# Reshaping a helical minibinder against a DUF5348 protein

Target, a DUF5348 domain-containing protein from Desulforamulus reducens: MVVFFWPGSACFLQRSWFLIFYEEAVMTKVKELVNNKQVELDRLTDVCESYLDDINILSQAVDYLLQQRSEGKLSQVHGGQFRLEGEDILLKEGYPLEVLIEDNGVTGWQIGRLMFDHTKDEYYFIGHGSKRYMLKPGMLAAVRLQSIYGQSSCQSHHS

Starting design, a minibinder of 63 residues: MTKAEKLLIEMKIKLDIIEEKLKILKELYPDGSEAIKLNTETNKKYNKILAELVDIYEDIINQ

Predicted complex (target, then binder):
């Protein structure tokens, strides 16, 4: 059984999920009726399948934000590669990366990826809306440690 | 148990876990704009999902 605590006021539509879950005894009667109503079962299946992908994307985003975060300034090392200063983390192509970006007078953290432009032999950041940003030494950035170390792990065999 | 029932239970479990994780995230980053944004997105998805499930549930019961 999944257990959670209500935040203070809210709040939230989670009370509605509690109500649906609490009414499962009522759903037993519906289950008996629905076994003979294929159209409604198909409709319910379609709704669940349609939203399950969205729920999985949301779950991945929450899990990402819960990872241990290491923040620092970008410095550039020999060969043009970037390093997260103070953490001594060398950033590689494809790494998930967070960068504090000023764009059109708005400053905010963007979550994206470090990429390499083979034509220009330079690294760049792909941020919100797949927008491309030039990286410079001194910019504030962060990494999630499980995302950079866990991505290289192979699935282990287990007997 | 039907496929629809299994999917509904899976959705409920995942949404409940997301709720618990958002509570932790809110405590870790109370002023974090990404955590606030994600909490808002979650509320919108819960509302939309709940509205559609309630409509279908009412159709089932009222037949």
């Amino acid at each position: 059984m999944v257990v959670f605590f209500w935040p203070g006021s809210a709040c939230f539509l989670q009370r509605s999920w509690f109500l649906i879950f609490y009414e499962e005894a009522v759903m037993t009667k519906v289950k008996e009726l629905v076994n003979n109503k294929q159209v409604e079962l198909d409709r319910l299946t379609d709704v669940c399948e349609s939203y399950l992908d969205d729920i999985n994307i949301l779950s991945q985003a929450v899990d990402y934000l819960l990872q241990q975060r290491s923040e620092g300034k970008l410095s550039q090392v020999h060969g043009g590669q970037f390093r997260l200063e103070g953490e001594d983390i060398l950033l590689k192509e494809g790494y998930p990366l967070e960068v504090l970006i000023e764009d059109n007078g708005v400053t905010g953290w963007q979550i994206g990826r470090l990429m390499f432009d083979h034509t220009k032999d330079e690294y760049y950041f792909i941020g919100h809306g797949s927008k491309r940003y030039m990286l410079k030494p001194g910019m504030l950035a962060a990494v999630r440690l499980q995302s950079i170390y866990g991505q290289s792990s192979c699935q282990s065999h287990h007997s | 148990m039907t496929k629809a029932e299994k999917l509904l239970i899976e959705m409920k479990i995942k949404l409940d876990i997301i709720e618990e994780k958002l509570k932790i995230l809110k405590e870790l980053y109370p002023d974090g704009s990404e955590a606030i944004k994600l909490n808002t997105e979650t509320n919108k998805k819960y509302n939309k999902i709940l509205a559609e499930l309630v409509d279908i549930y009412e159709d089932i019961i009222n037949q």

The site lay along a helical stretch of the target. Its hydrophobic residues included L44, V47, C48, Y51, L52, I55, L58, V62, L65 and L66, bordered by polar ones such as K37, E40, E49, D54, N56 and D63. Beside its far end were strands bearing W109, Q110, I111 and H128. The binder laid two helices against this surface, the first running from around K3 to L25 and the second from around E34 almost to the C terminus.

All structures here were computed, and every effect on binding is a judgment from a prediction model's view of the interface, not a measurement. Each variant was made from the baseline, meaning the best design up to that point, and compared with it. Mutations always refer to the binder.

## 1. E5D/T42I

With E5D/T42I, the modelled interaction got weaker. In the starting design, E5 on the binder's first helix touched target K31, and T42 on the second rested against target L58. Aspartate keeps the charge with less reach, while isoleucine trades a hydroxyl for more hydrocarbon. The variant could not be placed reliably on the target, so there were no new contacts to show which mutation mattered. The starting design remained the baseline.

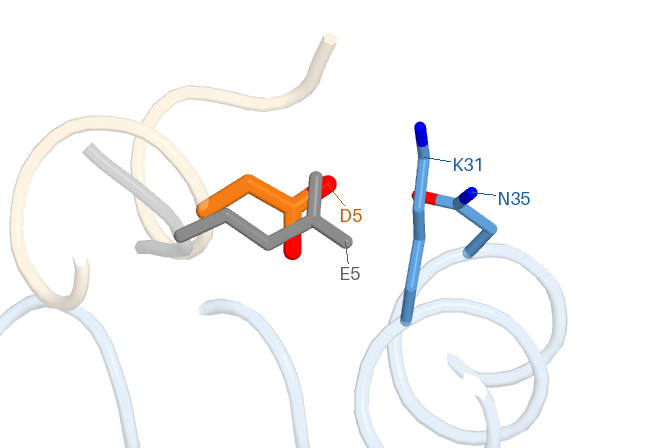
E5D is shown near target K31 and N35, with the old side chain in gray, the new one in orange and target residues in blue. Throughout, dashed lines are the polar contacts of just the one model drawn; the description keeps to bonds found in a majority of the models.

## 2. L8Q

L8Q was predicted to be harmful. The leucine, on the first helix, had sat against target C48, and the glutamine variant had no dependable binding geometry. A polar amide is costly to bury without a hydrogen-bond partner, so this spot probably suited a hydrophobic side chain better. L8 stayed.

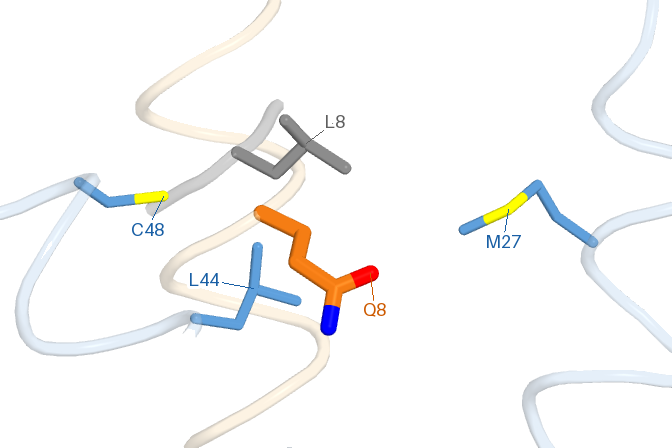
L8Q is shown with target M27, L44 and C48, with the variant laid onto the earlier design's pose.

## 3. M11S

The predicted effect of M11S was strongly positive. Methionine had reached from the first helix to target C48, L52 and I55. With serine there, the binder shifted on the target and position 11 met target Y51 instead. Binder T42 also came against Y51, with a backbone hydrogen bond between them, and binder Y29 hydrogen-bonded to target R144. Binder A4, E5 and L22 lost their contacts with target L44, K31 and V62, respectively.

Removing a hydrophobic contact can look like a sacrifice, but a side chain also influences how the whole helix sits. Methionine may have held the binder in a less favorable position. M11S became the baseline.

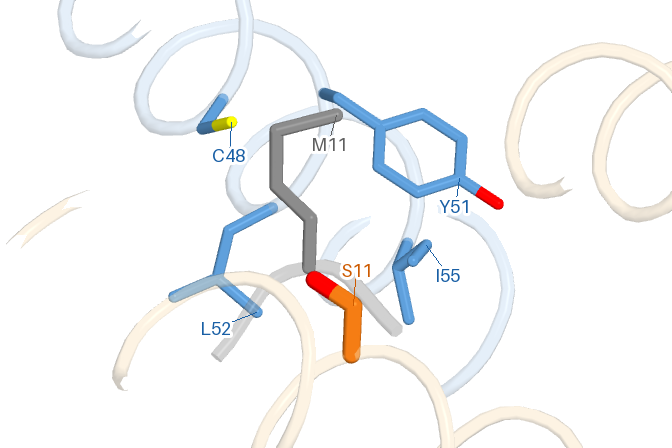
M11S is shown with target C48, Y51, L52 and I55.

## 4. I49K/L50F

I49K/L50F made the modelled interaction stronger. On the second helix, I49 had touched target L44, V47 and Y51, while L50 had no consistent partner. The binder shifted again, leaving K49 against Y51 alone and bringing F50 onto the same tyrosine, with a backbone hydrogen bond as well. Binder A4 and L22 regained their contacts, while the hydrogen bonds made by Y29 and T42 disappeared.

Phenylalanine offers a tyrosine an aromatic neighbor, and lysine can lay its hydrocarbon stem along a ring while keeping its charge in water. Enclosing Y51 this way may explain the gain, though the two mutations were not separated. Both were carried forward.

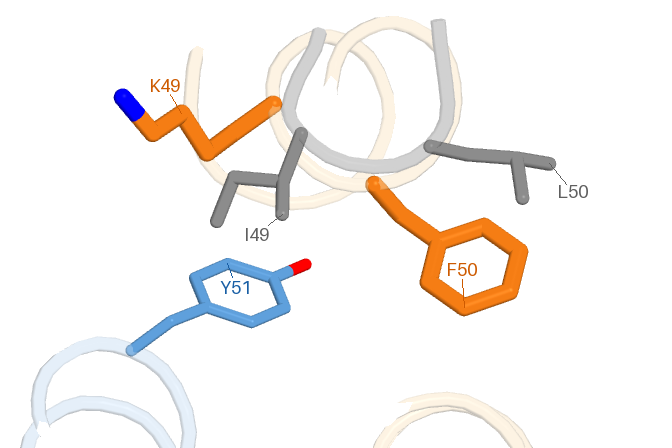
I49K and L50F are shown around target Y51, with the old binder laid onto the new pose.

## 5. L25V/A35F/K49M

L25V/A35F/K49M left the predicted binding essentially unchanged. Valine kept the leucine's contacts with target L65 and L66, and methionine lay against target Y51 as lysine had. Near the start of the second helix, A35 had only grazed target L65, whereas F35 reached L65, W109, Q110, I111 and H128. Meanwhile, binder E34 lost target L65 and I111, and binder L38 lost target A61. The ring's new contacts may have been offset by those losses or by the other mutations. The baseline did not change.

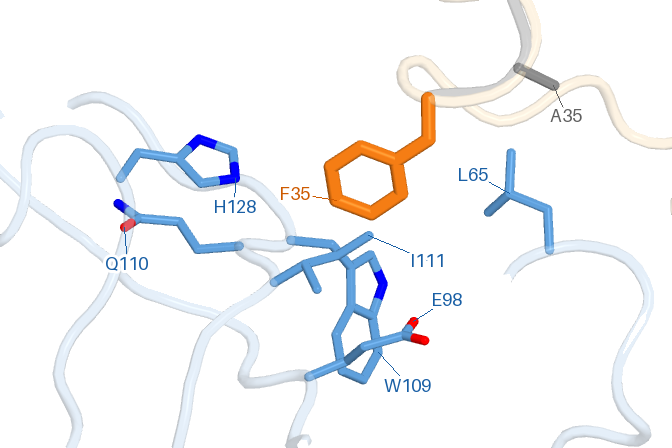
A35F is shown with target L65, W109, Q110, I111 and H128.

## 6. A4F/I24F/I56F

A4F/I24F/I56F was predicted to be harmless but brought no advantage. On the first helix, F4 added target C48 to the alanine's contact with L44, while binder L8 lost C48. F24 kept the isoleucine's contact with target L66, and F56, on the second helix, kept target L44. The larger rings apparently found room but mostly covered surface that was already covered. None was kept.

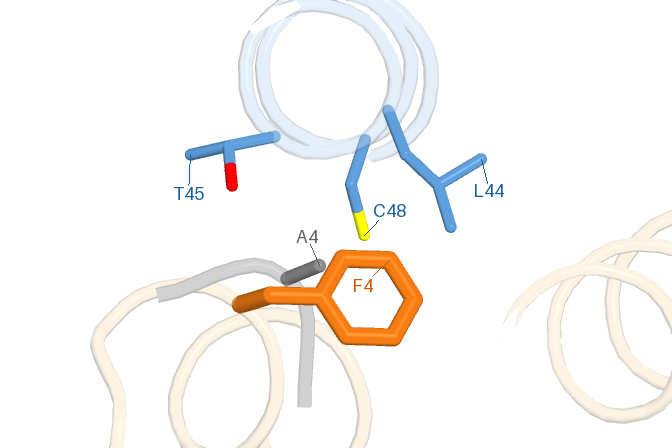
A4F is shown with target L44, T45 and C48.

## 7. I24A/I60L

For I24A/I60L, the predicted effect was neutral. Alanine at position 24 no longer reached target L66. Near the end of the second helix, leucine kept the isoleucine's contacts with target E40 and L41 but lost L44. Since both phenylalanine and alanine had now been tolerated at position 24, its contact with L66 seemed dispensable. The baseline stood.

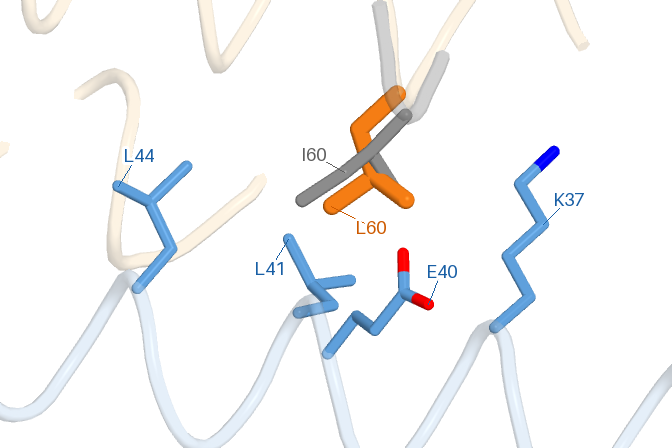
I60L is shown with target K37, E40, L41 and L44.

## 8. L7V/L25I/Y46K

The modelled interaction was about as strong with L7V/L25I/Y46K as without. On the first helix, V7 added target L52 to the leucine's C48 and E49, and I25 added target V62 to L65 and L66. On the second, Y46 had spanned target Y51, D54, I55 and L58. Lysine kept the contact and backbone hydrogen bond with Y51 and formed a salt bridge with D54, but gave up I55 and L58. The charge pair, or the gains on the first helix, may have made up for the lost hydrophobic coverage. These mutations were not retained.

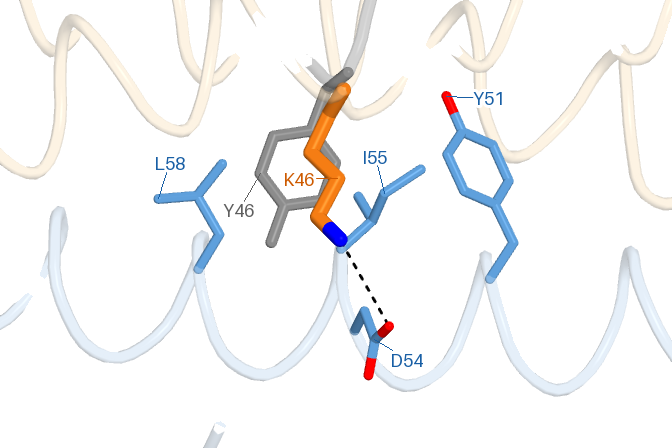
Y46K is shown with target Y51, D54, I55 and L58.

## 9. K21Y

K21Y made no appreciable difference to the predicted binding. On the first helix, the lysine had lain across target V62 and L66 and formed a salt bridge with D63. Tyrosine preserved the hydrophobic contacts without the charge pair. Exposed salt bridges often contribute little because water competes for both charges, which could be the case here. K21 remained.

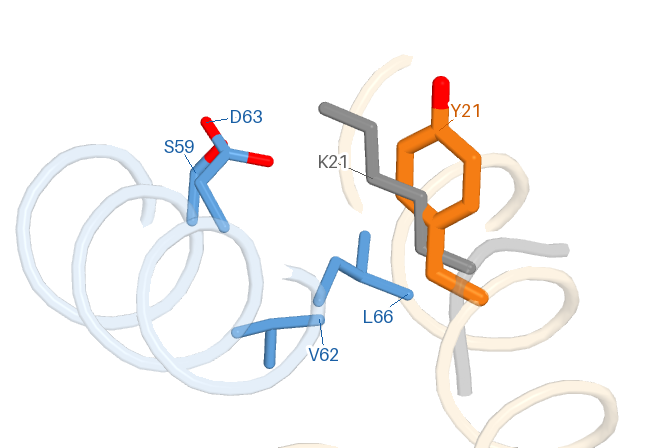
K21Y is shown with target S59, V62, D63 and L66.

## 10. S11F/Q63D

S11F/Q63D was predicted to be neither helpful nor harmful. F11 touched target Y51, as serine had, and added I55. At the binder's C terminus, Q63 had hydrogen-bonded to target E40, whereas aspartate only brushed target K37.

This result qualified the lesson of M11S: in the current baseline, position 11 could hold a large side chain. Serine and phenylalanine both met Y51, so the earlier gain may have come from the new seating of the binder more than from smallness itself. The baseline was unchanged.

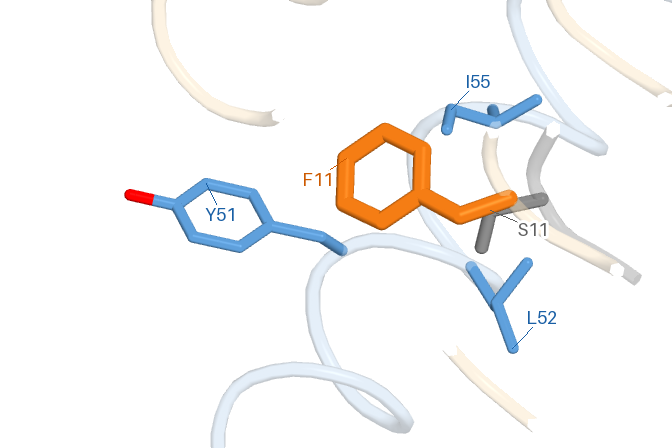
S11F is shown with target Y51, L52 and I55.

## 11. L7H/A35F/Q63Y

L7H/A35F/Q63Y was predicted to be helpful. Histidine kept the leucine's contacts with target C48 and E49, placing a polar ring beside the acidic residue. F35 again replaced the alanine's glancing touch of target L65 with a spread across L65, W109, Q110, I111 and H128. Y63 gave up the hydrogen bond to target E40 and found no lasting partner. Elsewhere, binder N39 gained target L58 and V62, while binder E34 and L38 lost the same contacts as in variant 5.

F35 made the most visible addition, but it had done so in variant 5 without a net benefit, so the credit belonged to the combination. All three mutations entered the baseline.

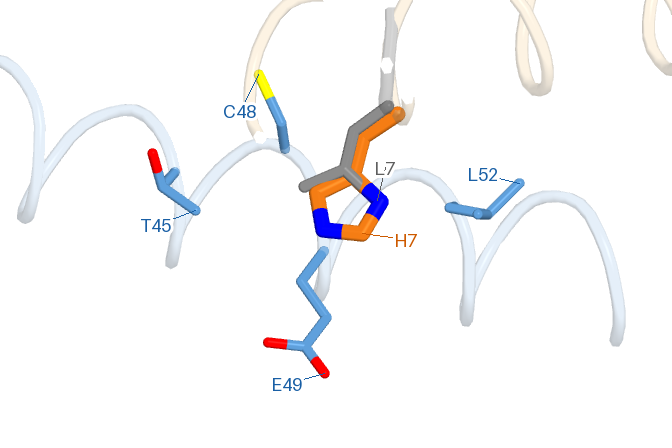
L7H is shown with target T45, C48, E49 and L52.

## 12. I36Q/I60L

I36Q/I60L had a negative predicted effect. On the second helix, I36 had been just within reach of target L65, and glutamine made no regular contact. I60 had covered target K37, E40, L41 and L44, but leucine held only E40 and L44. Binder L22, F35 and N39 also lost target V62, I111 and L58, respectively.

I60L had been tolerated in variant 7, which cast some suspicion on I36Q, perhaps through a disturbance of its neighbor F35. The baseline was different then, however, so the cause remained uncertain. Both isoleucines stayed.

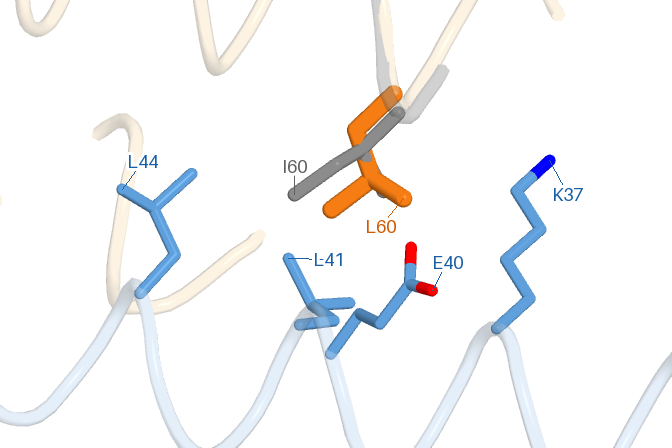
I60L is shown with target K37, E40, L41 and L44.

## 13. I18Q/Y46H/L53K

The modelled interaction became much weaker with I18Q/Y46H/L53K. On the first helix, Q18 kept the isoleucine's contacts with target L58 and S59 and added a hydrogen bond to the S59 backbone. On the second, H46 retained target Y51 and I55 but lost D54 and L58, while K53 touched target V47 as well as the leucine's partner, Y51.

The contacts alone did not explain so large a drop. All three mutations put more polar groups against the hydrophobic middle of the site, and stripping water from them may have cost more than the new hydrogen bond returned. The variant was set aside.

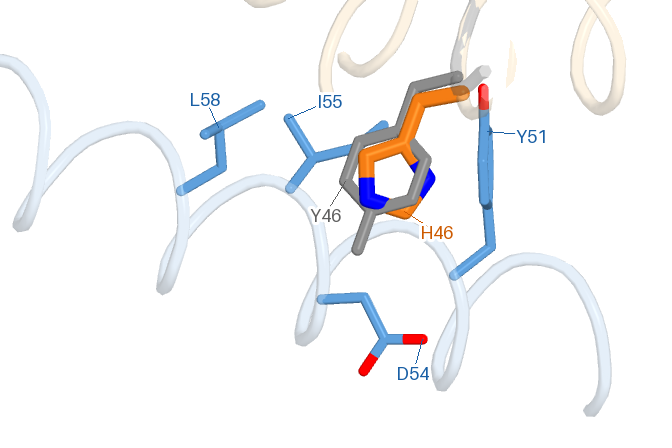
Y46H is shown with target Y51, D54, I55 and L58.

## 14. L15M/L53F

L15M/L53F was predicted to be very harmful. Binder L15 had rested against target I55 and binder L53 against target Y51, and the variant could not be positioned with any certainty. Both replacements were hydrophobic, so that property alone was evidently not enough. A longer methionine or a broader ring may have disrupted the close fit at the center of the interface. The leucines were retained.

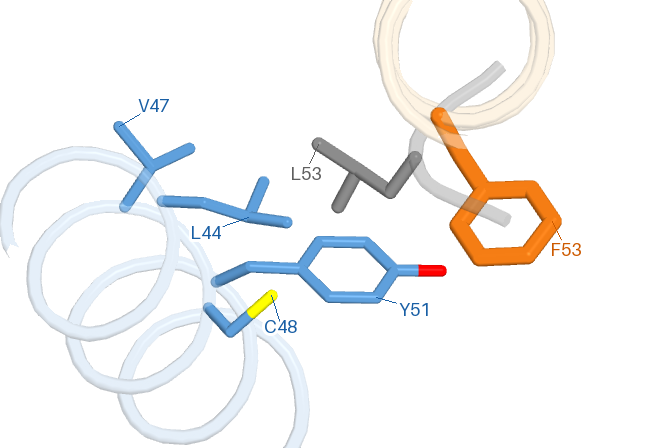
L53F is shown with target L44, V47, C48 and Y51, with the variant laid onto the earlier design's pose.

## 15. I24E

For I24E, the predicted effect was strongly negative. In this baseline, the isoleucine made only marginal contact with target L66, yet the glutamate variant had no reliable placement. Alanine and phenylalanine had been tolerated in earlier combinations, so the new charge was a likelier cause than the lost contact. A carboxylate may be unwelcome near hydrophobic L66 and acidic D63 of the target, though no trustworthy structure could confirm this. I24 stayed.

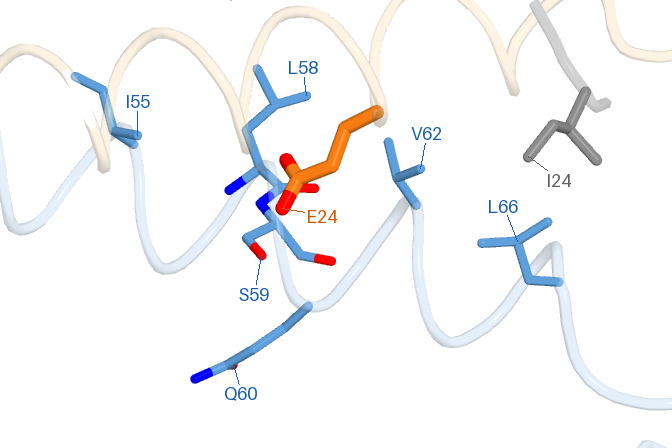
I24E is shown with target S59, Q60, V62 and L66, with the variant laid onto the earlier design's pose.

## 16. L22I/L25F/F50V

L22I/L25F/F50V greatly weakened the modelled interaction. Binder L22 had contacted target V62, L25 had covered target L65 and L66, and F50 had lain against target Y51. The variant's position on the target was too uncertain to yield new contacts. Valine removed the aromatic ring at position 50, isoleucine moved a branch closer to the backbone at 22, and phenylalanine enlarged position 25, where only aliphatic replacements had been tried. Any of these could have spoiled the fit, and none was carried forward.

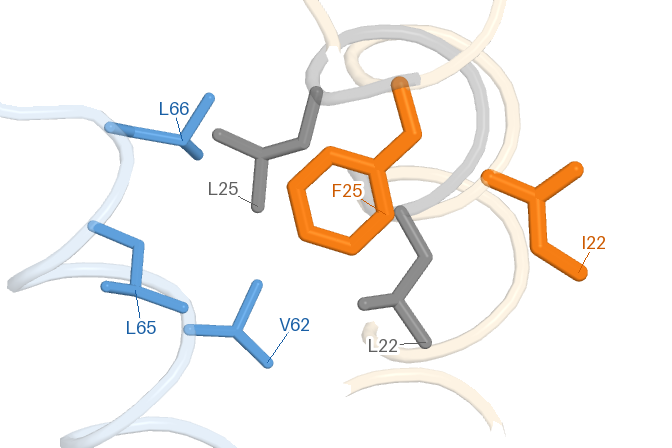
L25F and L22I are shown with target V62, L65 and L66, with the variant laid onto the earlier design's pose.

## 17. L15P/I56T/I61F

With L15P/I56T/I61F, the predicted binding fell sharply. Binder L15 and I56 had touched target I55 and L44, respectively, and I61 had shared a backbone hydrogen bond with target K37. No credible arrangement of the complex emerged. Proline was an obvious suspect because it lacks the backbone NH needed in the middle of a helix, but the polar threonine at 56 or the bulkier ring at 61 could also have contributed. The baseline held.

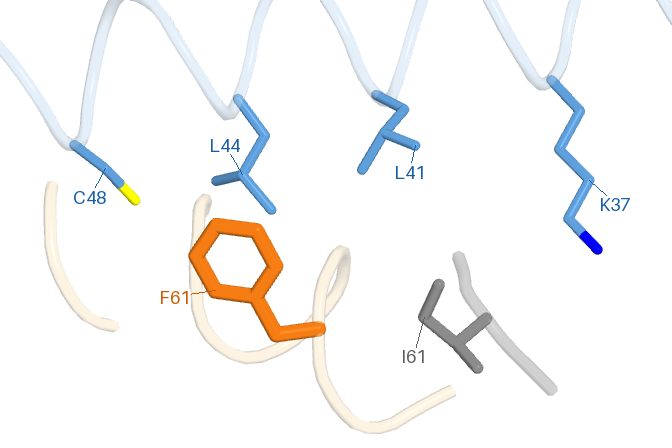
I61F is shown with target K37, L41, L44 and C48, with the variant laid onto the earlier design's pose.

## The final design and what the target wants

The best design overall was variant 11: MTKAEKHLIESKIKLDIIEEKLKILKELYPDGSEFIKLNTETNKKYNKKFAELVDIYEDIINY

It carried L7H/M11S/A35F/I49K/L50F/Q63Y. Its interface was modelled with confidence, and its predicted binding was far stronger than that of the starting design.

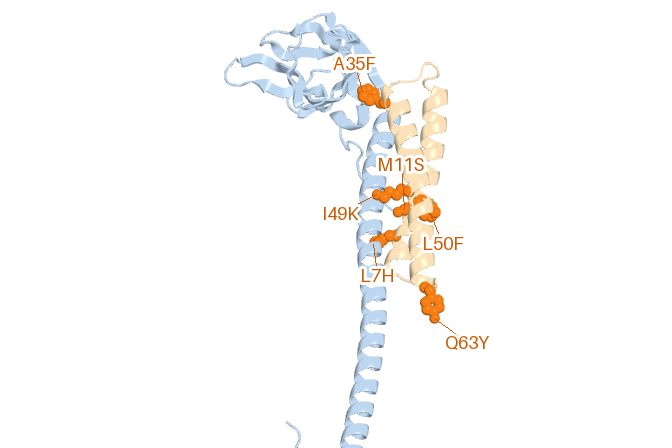
The whole final complex is shown with the target in pale blue, the binder in pale orange and the side chains that differ from the start as orange spheres.

The predictions favor a binder that surrounds target Y51, here with S11, Y46, K49, F50 and L53. Serine is preferred to the original methionine at position 11, although phenylalanine also fits. An aromatic ring at 50 and leucine at 53 belong to the favored arrangement, while 46 and 49 allow some choice: tyrosine or lysine at the former, lysine or methionine at the latter.

Along the rest of the target helix, the predictions favor mostly aliphatic side chains: binder L8 against C48, L15 against I55, I18 against L58, L22 against V62, and leucine, valine or isoleucine at 25 against L65 and L66. Binder I56, Y57 and I60 cover the end around target L41 and L44. At the opposite end, binder F35 extends the interface onto target W109, I111 and H128, though its benefit appeared only alongside H7 and Y63. The binder's salt bridge from K21 and hydrogen bond from Q63 appear optional.

The clearest mutations to avoid are glutamine at binder position 8 and glutamate at 24, each predicted to be harmful on its own. Evidence from combinations also argues against making the center of the interface more polar, replacing L15 or L53, or putting proline inside a helix. Extra bulk or extra contacts alone are no guarantee of stronger predicted binding.